# Designing a minibinder against *Aliarcobacter butzleri* malate dehydrogenase

The target is malate dehydrogenase from *Aliarcobacter butzleri*, an enzyme that interconverts malate and oxaloacetate.

Target sequence: MNNKTIGIIGVGNVGSTLAFILATNNICSNILLKDIKNNISEAMALDISQAMQETNSNTKITACLNNEDFKDCDIIIITAGIARKPNMSRDDLLITNAKIVASVMNDISKNNPNAIIIIISNPLDSMVYTALKSSNYPKNKILGMAGTLDSARMSYFIAEKLGFPNVNIKTSVIGGHGDSMVPLIDFSTVDGKKLNEVLSKEDIDDIVIKTKNGGGQIVKLLETGSAYYAPAYSTIAMIEAILNDTKKCFACATILNGEYGYKDIVSGVPVILGKDGVEKIIELEISDFEKEQFSNSINSVKESINILENNFFN

The binder is a 65-residue miniprotein that faces it with two helices.

Starting binder sequence: SLSDEEKDEYTDKFFEATVELYEQYNEFMRNDGEGGPTEEEKDEYKREFFETIDFLEREKDEKMQ

Here is the predicted structure of the unmutated complex.
């Protein structure tokens, strides 16, 4: 068991599922939970602790009242934010969640300069930008979870098309989450073989469409709410890479400083994760088509950033 | 078994090797025009590249357990 402390700010479906997986797998020694509704944090800490009596896990789960309680965390996960309400504009949601993320990051950065911060709050790229802008936190220590989830979904649809064989599937998805994602077909493999060696063009096109709709399909089936198991496990993969200093490559939202031709903007790109967070941005040589799709994704984030600059950071 | 210092040193070498492999891949793929690799040569290089990355990751995992 790692003698590490992980903080989770926001204990909705994703945050509570994440805490449960961390405890069940004995990934860390301490989990600190905080939610705006304090009773939720207390309930989840107690419920997960009771469940752990059926396991060999020694992980301790504690409900916290204040952001200052996170001063000794090695990793802090921020899932805090509100869902879009029927009478709320997209800009109102953006500004509201930016206020929440900025407030949390201001408190954390004063008390804990060393933690790696993983943002899950939406809109993801804008919230990563907000976390950086609202603090003097090191750029390598704040990152967002999205590309890891989209890659897992792409791998699932590849496996499904192949009939669920016992094979090693690797995928990479960059850019924004949803319609603006850029699945990197030429960087995806099945047992080291390129996708076009094992799948037809028609199958690959179908996989791309399904990957872009992977979360939407679940939302439609649920009728209310959204996925939380796959997002939680995608975050686990990032946490383990950081805690164990694996230096493995993941697609994560990070701020760019010249990579892919962009500066001072956040997008999902391949990064090497280790104990220092984002230790290297991998600048892939991608096709002109993929460059265009990535540019469209960046422009969408720029629009959101302009709204924040004019209405929140002014 | 490896000491903490030996684990750190190995991890640094793995990091450097991984970055170098990605840089070499990009240089190879960026080489267009006359005298550059054919499409078949690019496909073969991609296959070898992914196999090498997989090998390095497995070797690191074994070394660190």
């Amino acid at each position: 068991m790692n003698n590490k402390t992980i903080g989770i700010i926001g204990v909705g479906n994703v945050g509570s599922t994440l805490a449960f997986i961390l405890a069940t797998n004995n990934i860390c020694s301490n989990i600190l939970l905080k939610d705006i509704k304090n009773n939720i944090s207390e309930a989840m800490a107690l419920d997960i602790s009771q469940a752990m009596q059926e396991t060999n896990s020694n992980t301790k789960i504690t409900a916290c009242l204040n952001n200052e309680d996170f001063k000794d965390c090695d990793i802090i996960i921020i899932t805090a934010g509100i869902a879009r309400k029927p009478n709320m504009s997209r800009d109102d949601l953006l500004i509201t969640n930016a206020k929440i993320v900025a407030s949390v990051m201001n408190d954390i950065s004063k008390n804990n300069p060393n933690a790696i911060i993983i943002i899950i709050s939406n809109p993801l790229d804008s919230m990563v930008y907000t976390a950086l802008k609202s603090s003097n936190y090191p750029k390598n220590k704040i990152l967002g979870m999205a590309g890891t989830l989209d890659s897992a979904r792409m791998s699932y649809f590849i496996a499904e098309k192949l009939g669920f064989p016992n094979v090693n599937i690797k995928t990479s998805v960059i850019g924004g989450h949803g319609d603006s994602m850029v699945p990197l077909i030429d960087f995806s493999t099945v047992d080291g073989k390129k996708l076009n060696e094992v799948l037809s063009k028609e199958d690959i096109d179908d996989i791309v469409i399904k990957t872009k709709n992977g979360g939407g399909q679940i939302v439609k089936l649920l009728e209310t709410g959204s996925a939380y198991y796959a997002p939680a496990y995608s975050t686990i993969a990032m946490i383990e890479a950081i805690l164990n200093d694996t230096k493995k490559c993941f697609a994560c939202a990070t701020i760019l400083n010249g990579e892919y031709g962009y500066k001072d903007i956040v997008s999902g790109v391949p990064v090497i994760l280790g104990k220092d967070g984002v230790e290297k941005i991998i600048e892939l040589e991608i096709s002109d088509f993929e460059k265009e799709q990535f540019s469209n994704s960046i422009n969408s984030v720029k629009e959101s950033i302009n709204i924040l600059e004019n209405n929140f950071f002014n | 078994s490896l000491s903490d210092e030996e684990k750190d040193e190995y991890t640094d070498k793995f990091f450097e090797a991984t970055v170098e492999l990605y840089e070499q891949y990009n240089e190879f793929m960026r080489n267009d025009g006359e005298g550059g690799p054919t499409e078949e040569e690019k496909d073969e290089y991609k296959r070898e590249f992914f196999e090498t990355i997989d090998f390095l990751e497995r070797e690191k995992d074994e070394k660190m357990q």

The site on the target combines strand residues, including K170, K247, K248, I272 and K280, with loop residues around F187, at T246 and from I282 to E285. All structures and binding effects here are computed, not measured. Each variant is compared with the baseline, the best design up to that point.

## Variant 1: F15Q and E23I

The predicted consequence of F15Q with E23I is weakened binding. In the baseline, F15 on helix 1 rests against the target's K247, I272 and K280, while E23 has no steady partner. The variant has no reliable bound position. Glutamine probably covers the isoleucine and lysine carbon chains less well than an aromatic ring does, though E23I may also contribute.

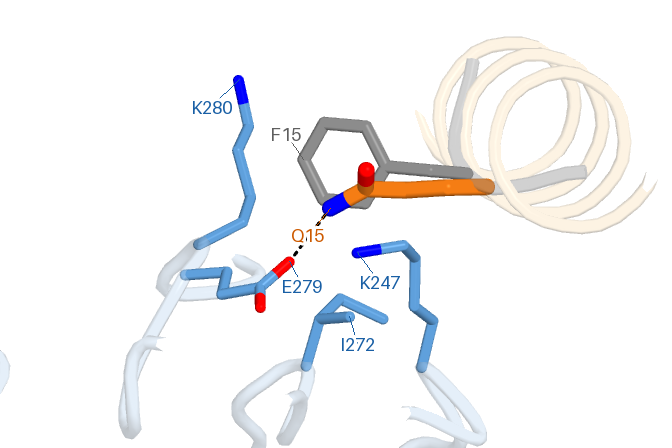
F15Q near the target's K247, I272 and K280, with the old side chain in gray, the new one in orange and target residues in blue. These views use one predicted model apiece and draw its polar contacts as dashes; only those that persist from model to model count as bonds in the text.

## Variant 2: Y22E and F50Y

Y22E and F50Y, placed in the baseline, shift predicted binding unfavorably. Y22 on helix 1 originally lies against the target's I282 and L284, and F50 on helix 2 against F187 and T189. The new complex cannot be placed with confidence. Burying a carboxylate or an extra hydroxyl against these largely nonpolar residues could be costly, and either replacement may be responsible.

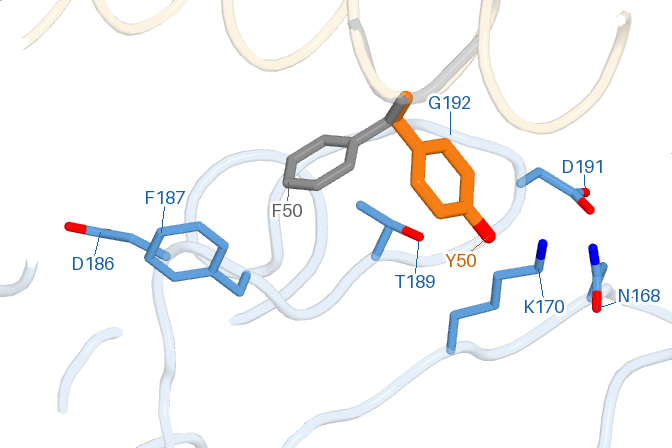
F50Y, with the variant laid onto the earlier design's pose, near the target's D186, F187 and T189.

## Variant 3: N26H

In this binder, N26H reduces predicted binding. N26 on helix 1 hydrogen-bonds to the target backbone at E283 and E285 and leans on E285. With histidine, the docking becomes uncertain. The ring can also form hydrogen bonds, but it probably cannot reproduce the geometry of the small amide.

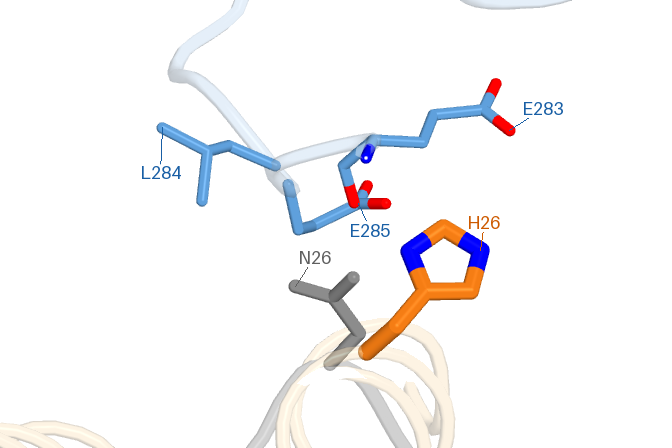
N26H beside the target's E283, L284 and E285.

## Variant 4: Y25H

Y25H is expected to make the binder bind the target worse. Y25 on helix 1 sits against the target's F187, and no dependable arrangement emerges once it is replaced. The smaller, more polar histidine is probably a poorer partner for that phenyl ring.

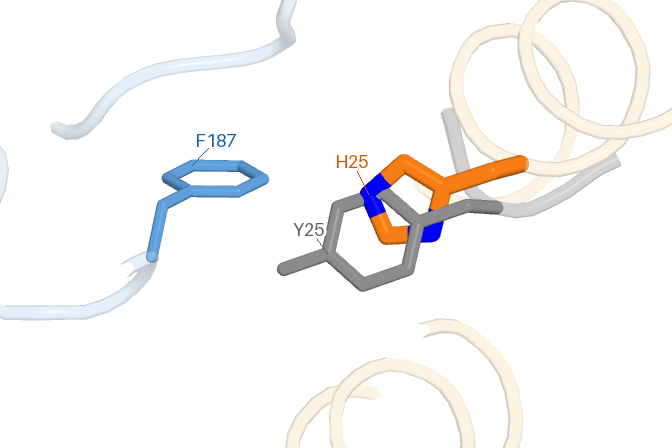
Y25H next to the target's F187.

## Variant 5: E57M

Against the baseline, E57M is predicted to give a poorer binder. E57 on helix 2 forms a salt bridge with the target's K170, and the methionine variant has no well-defined binding mode. A neutral side chain cannot pair with lysine, which suggests that negative charge is useful here.

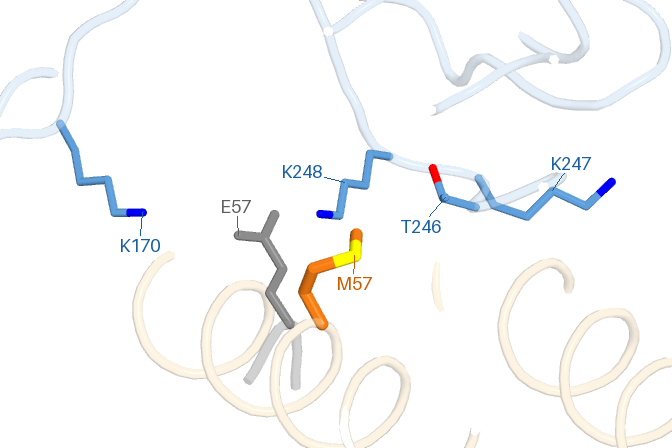
E57M with the target's K170, T246, K247 and K248.

## Variant 6: F50L and K60Y

Per the model, F50L with K60Y probably enhances recognition of the target by a large margin. On helix 2, L50 keeps the contact with the target's F187 but gives up T189. Y60 still rests on the target's T246, without the backbone hydrogen bond that lysine made.

Elsewhere, the binder's F14 gains contact with K248, Y25 with L284, and K46 with F187. The smaller leucine may let the helices settle closer, or tyrosine may offer T246 a broader surface. Their contributions cannot be separated, and both carry into the new baseline.

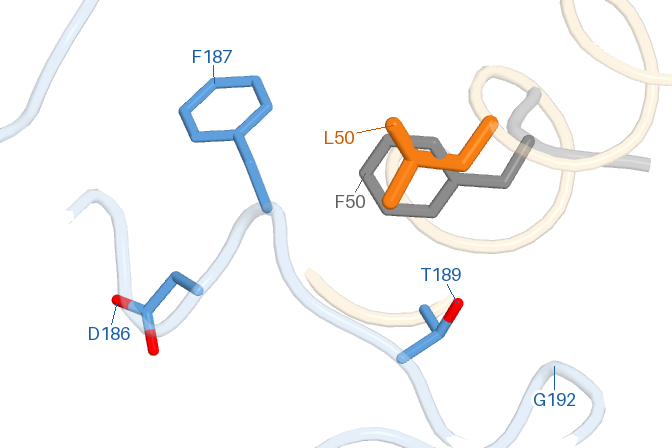
F50L near the target's D186, F187, T189 and G192.

## Variant 7: V19Y and D61E

The predicted consequence of V19Y with D61E is greatly weakened binding. V19 on helix 1 only grazes the target's I272 and K280, whereas Y19 presses on K280 and I282. On helix 2, E61 keeps the aspartate's salt bridge to the target's K248.

The binder's T11 and R58 gain contacts with T246 and N168, but F14 loses K247 and N26 no longer packs against E285. One or both of the larger side chains may push the helices out of register.

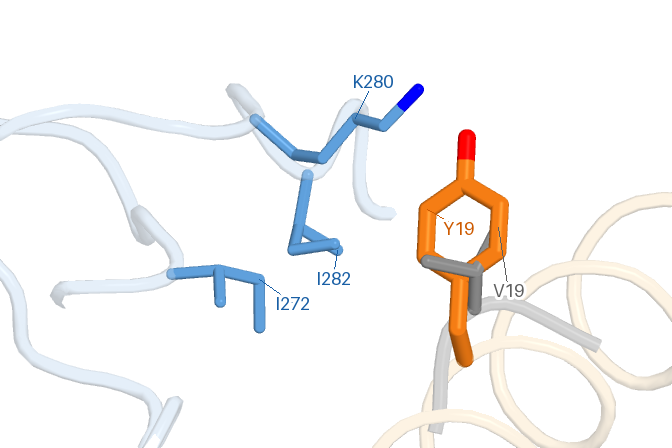
V19Y among the target's I272, K280 and I282.

## Variant 8: N26M

N26M, placed in the baseline, shifts predicted binding sharply for the worse. The asparagine's hydrogen bonds to the target's E283 and E285 backbone are beyond a methionine side chain, and no convincing complex forms in the model. Together with N26H, this suggests that the loop needs a compact polar partner.

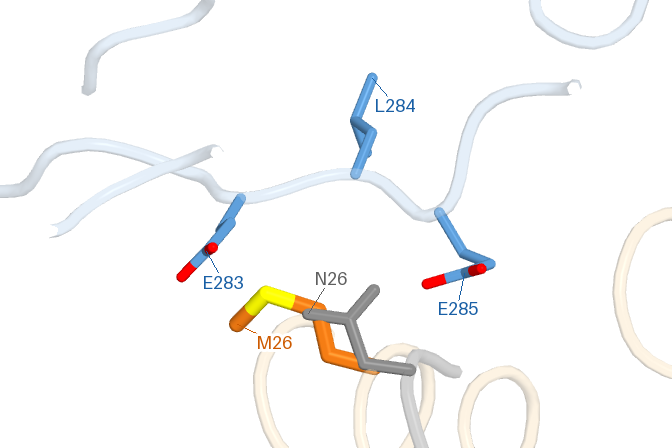
N26M alongside the target's E283, L284 and E285.

## Variant 9: R30P

In this binder, R30P strongly reduces predicted binding. R30 on helix 1 lies along the target's E285 and forms a salt bridge with it. The proline variant's placement is unresolved. Proline removes the charge and lacks the backbone NH that a helix uses, so it may also distort the turn holding N26.

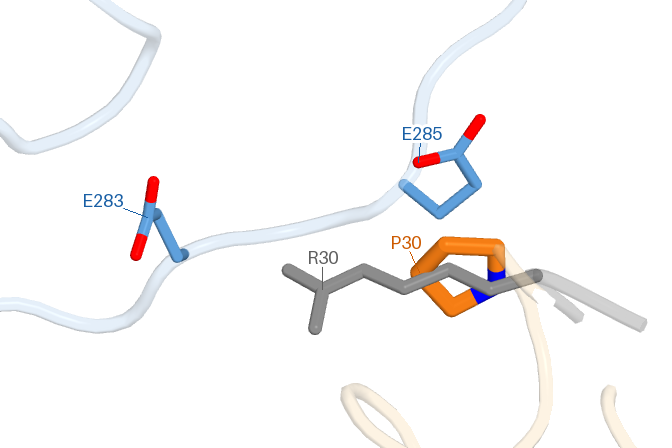
R30P near the target's E283 and E285.

## Variant 10: Y25I and D54N

Y25I with D54N is expected to make the binder bind the target far worse. In the baseline, Y25 spans the target's F187 and L284, and D54 on helix 2 pairs with the target's K170. The variant yields no trustworthy pose. Isoleucine has less reach than tyrosine and asparagine cannot form a salt bridge, so either could explain the drop.

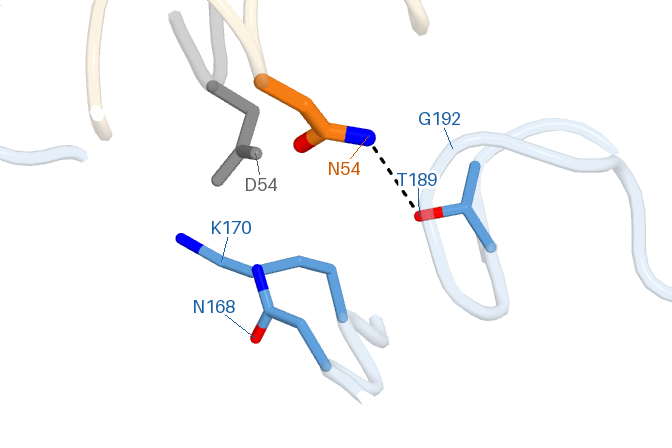
D54N with the target's N168, K170, T189 and G192.

## Variant 11: K46R

Against the baseline, K46R is predicted to give a better binder. On helix 2, lysine and arginine both lie against the target's D186 and F187, so the contacts do not explain the gain. The broad, flat guanidinium group may fit better beside an acid and an aromatic ring. R46 joins the baseline.

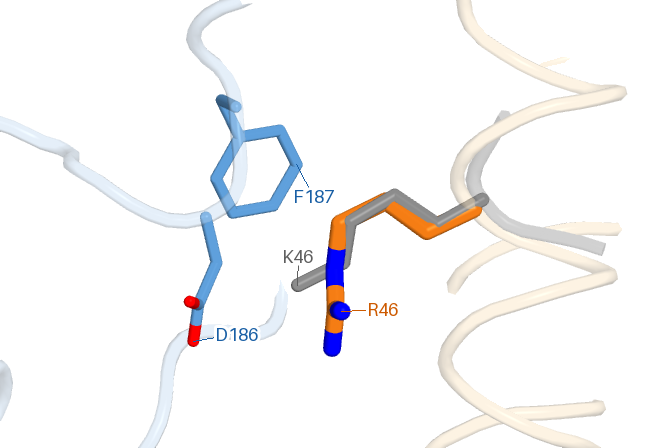
K46R beside the target's D186 and F187.

## Variant 12: N26Y and L50I

Per the model, N26Y with L50I probably impairs recognition of the target severely. Beforehand, N26 bonds to the target's E283 and E285 backbone and touches L284 and E285, while L50 meets F187. Afterward, the binder has no clear seat on the target. The bulky tyrosine is the likelier cause given the earlier results at position 26, but the effect of L50I alone is unknown.

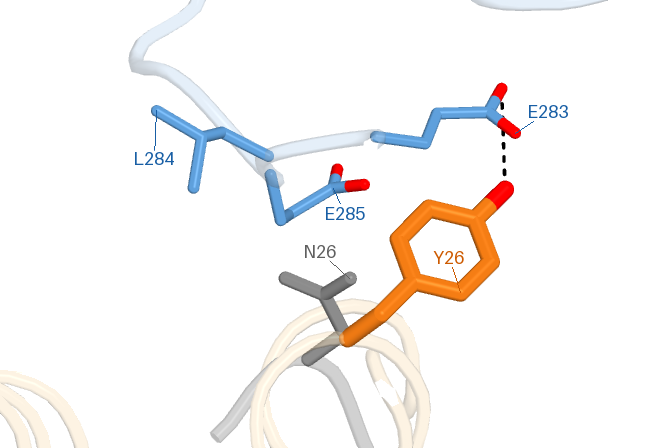
N26Y near the target's E283, L284 and E285.

## Variant 13: R46H

The predicted consequence of R46H is weakened binding. Where arginine packs against the target's D186 and F187, histidine hydrogen-bonds to the D186 backbone and contacts F187 and K194. The binder's E23 and R30 gain salt bridges to K280 and E283, and F49 reaches F187.

However, Y25 loses the target's L284, and N26 loses its hydrogen bond to the E285 backbone. These losses on helix 1 appear to outweigh the new contacts.

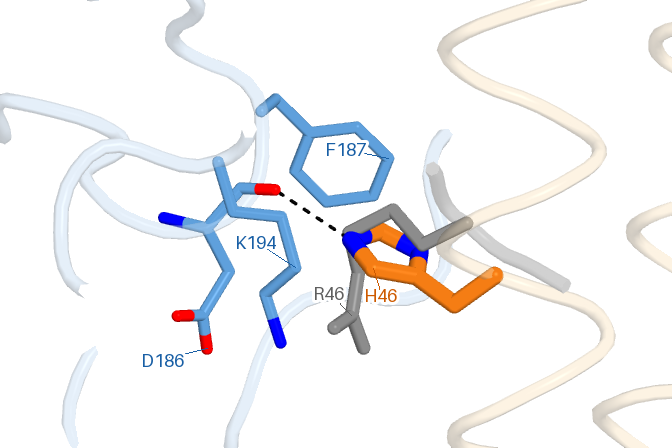
R46H with the target's D186, F187 and K194.

## Variant 14: T18S and R47H

T18S and R47H, placed in the baseline, leave predicted binding about where it was. T18 on helix 1 just brushes the target's I272, and serine has no lasting contact. R47 on helix 2 skims the target's G192 and K194, while H47 bonds to the G192 backbone and rests on K194.

The binder's E44 gains a salt bridge to K194, but D43 comes close to the like-charged D186. The changes may be peripheral or may cancel, and neither replacement is kept.

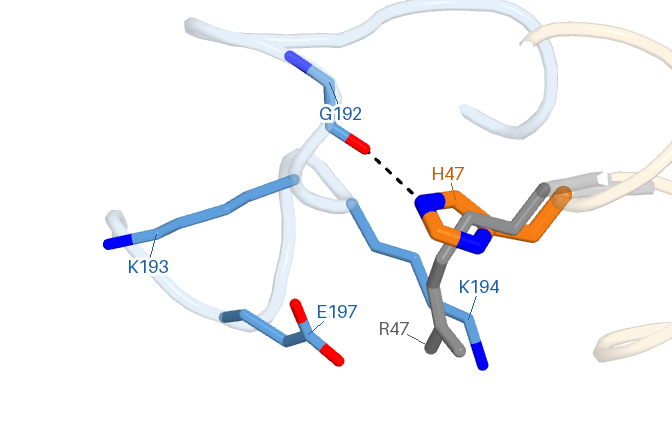
R47H near the target's G192, K193, K194 and E197.

## Variant 15: Y22R and Y25S

In this binder, Y22R with Y25S greatly reduces predicted binding. The two tyrosines together cover the target's F187, I282 and L284, and without them the model settles on no credible complex. A charged arginine and a tiny serine probably leave this hydrophobic patch poorly covered, though their separate effects are unknown.

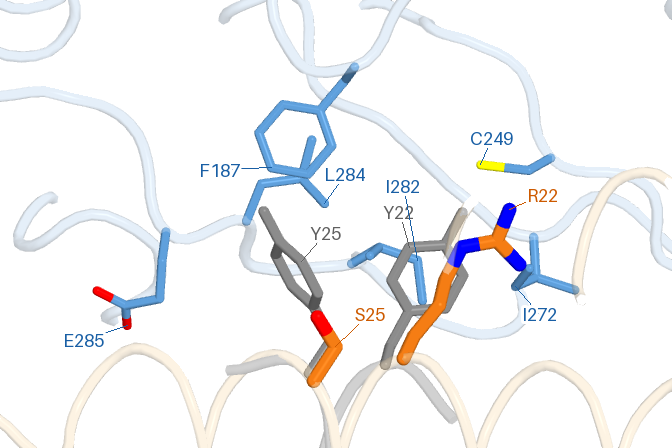
Y22R and Y25S facing the target's F187, I272, I282 and L284.

## Variant 16: R46H and E48K

R46H with E48K is expected to make the binder bind the target worse. H46 again trades packing on the target's D186 for a backbone hydrogen bond, and touches F187 and K194. Position 48 on helix 2 has no steady target contact with either charge.

The binder's E23 pairs with K280, F49 meets F187 and L50 meets T189. Meanwhile, packing is lost between F14 and K248, Y25 and L284, and N26 and E285. The outcome resembles that of R46H alone, so histidine is probably the main cause.

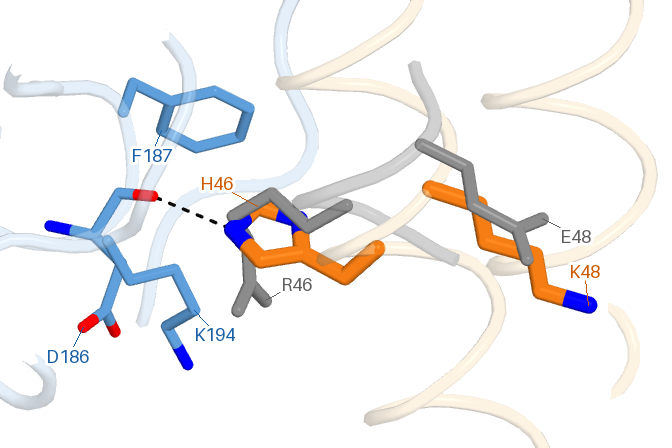
R46H and E48K, shown with the target's D186, F187 and K194.

## Variant 17: F14Y and Y22V

Against the baseline, F14Y with Y22V is predicted to give a better binder. On helix 1, Y14 keeps contact with the target's K248 but leaves K247. V22 keeps the target's I282 but leaves L284, which the binder's F49 now reaches from helix 2.

Unlike the glutamate and arginine tried at position 22, valine is nonpolar, and its small size may make room for F49. The tyrosine at position 14 could also contribute. Both replacements are kept.

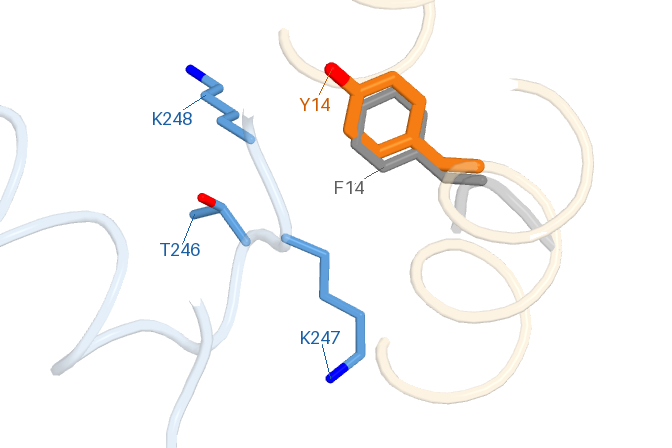
F14Y beside the target's T246, K247 and K248.

## The final design

Variant 17 is the best design overall. It carries F14Y, Y22V, K46R, F50L and K60Y, has a confidently modelled interface, and is predicted to bind far better than the starting binder.

Final binder sequence: SLSDEEKDEYTDKYFEATVELVEQYNEFMRNDGEGGPTEEEKDEYRREFLETIDFLEREYDEKMQ

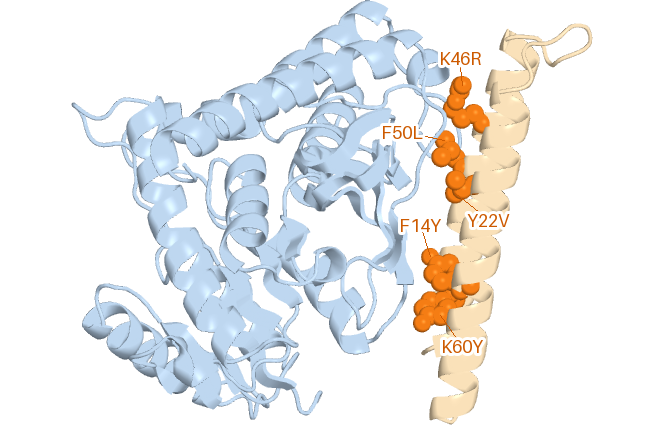
The whole final complex, with the target in pale blue, the binder in pale orange and side chains that differ from the start as orange spheres.

## What this target wants from a binder

The predictions favor hydrophobic cover for the target's F187, I282 and L284, supplied by the binder's V22, Y25, F49 and L50. They support tyrosine at position 25, where histidine does worse even on its own, while position 22 can be small and nonpolar. Arginine at position 46, beside the target's D186 and F187, is preferred to both lysine and histidine.

At the target's E283–E285 loop, the predictions favor the binder's N26 for backbone hydrogen bonds and R30 for a salt bridge to E285. Around the target's T246, K247, K248, I272 and K280, the favored design presents aromatic rings at positions 14, 15 and 60, with a small valine at 19. The binder's acidic E57 and D61 both pair with K248 in the final complex, E57 having switched from K170.

The predictions argue against larger side chains at position 26, proline at 30 and methionine in place of the acid at 57. Paired replacements also caution, less firmly, against charge at position 22, glutamine at 15 and extra bulk at 19. New contacts at the rim do not appear to compensate for loosening the hold of N26 and its neighbors on helix 1.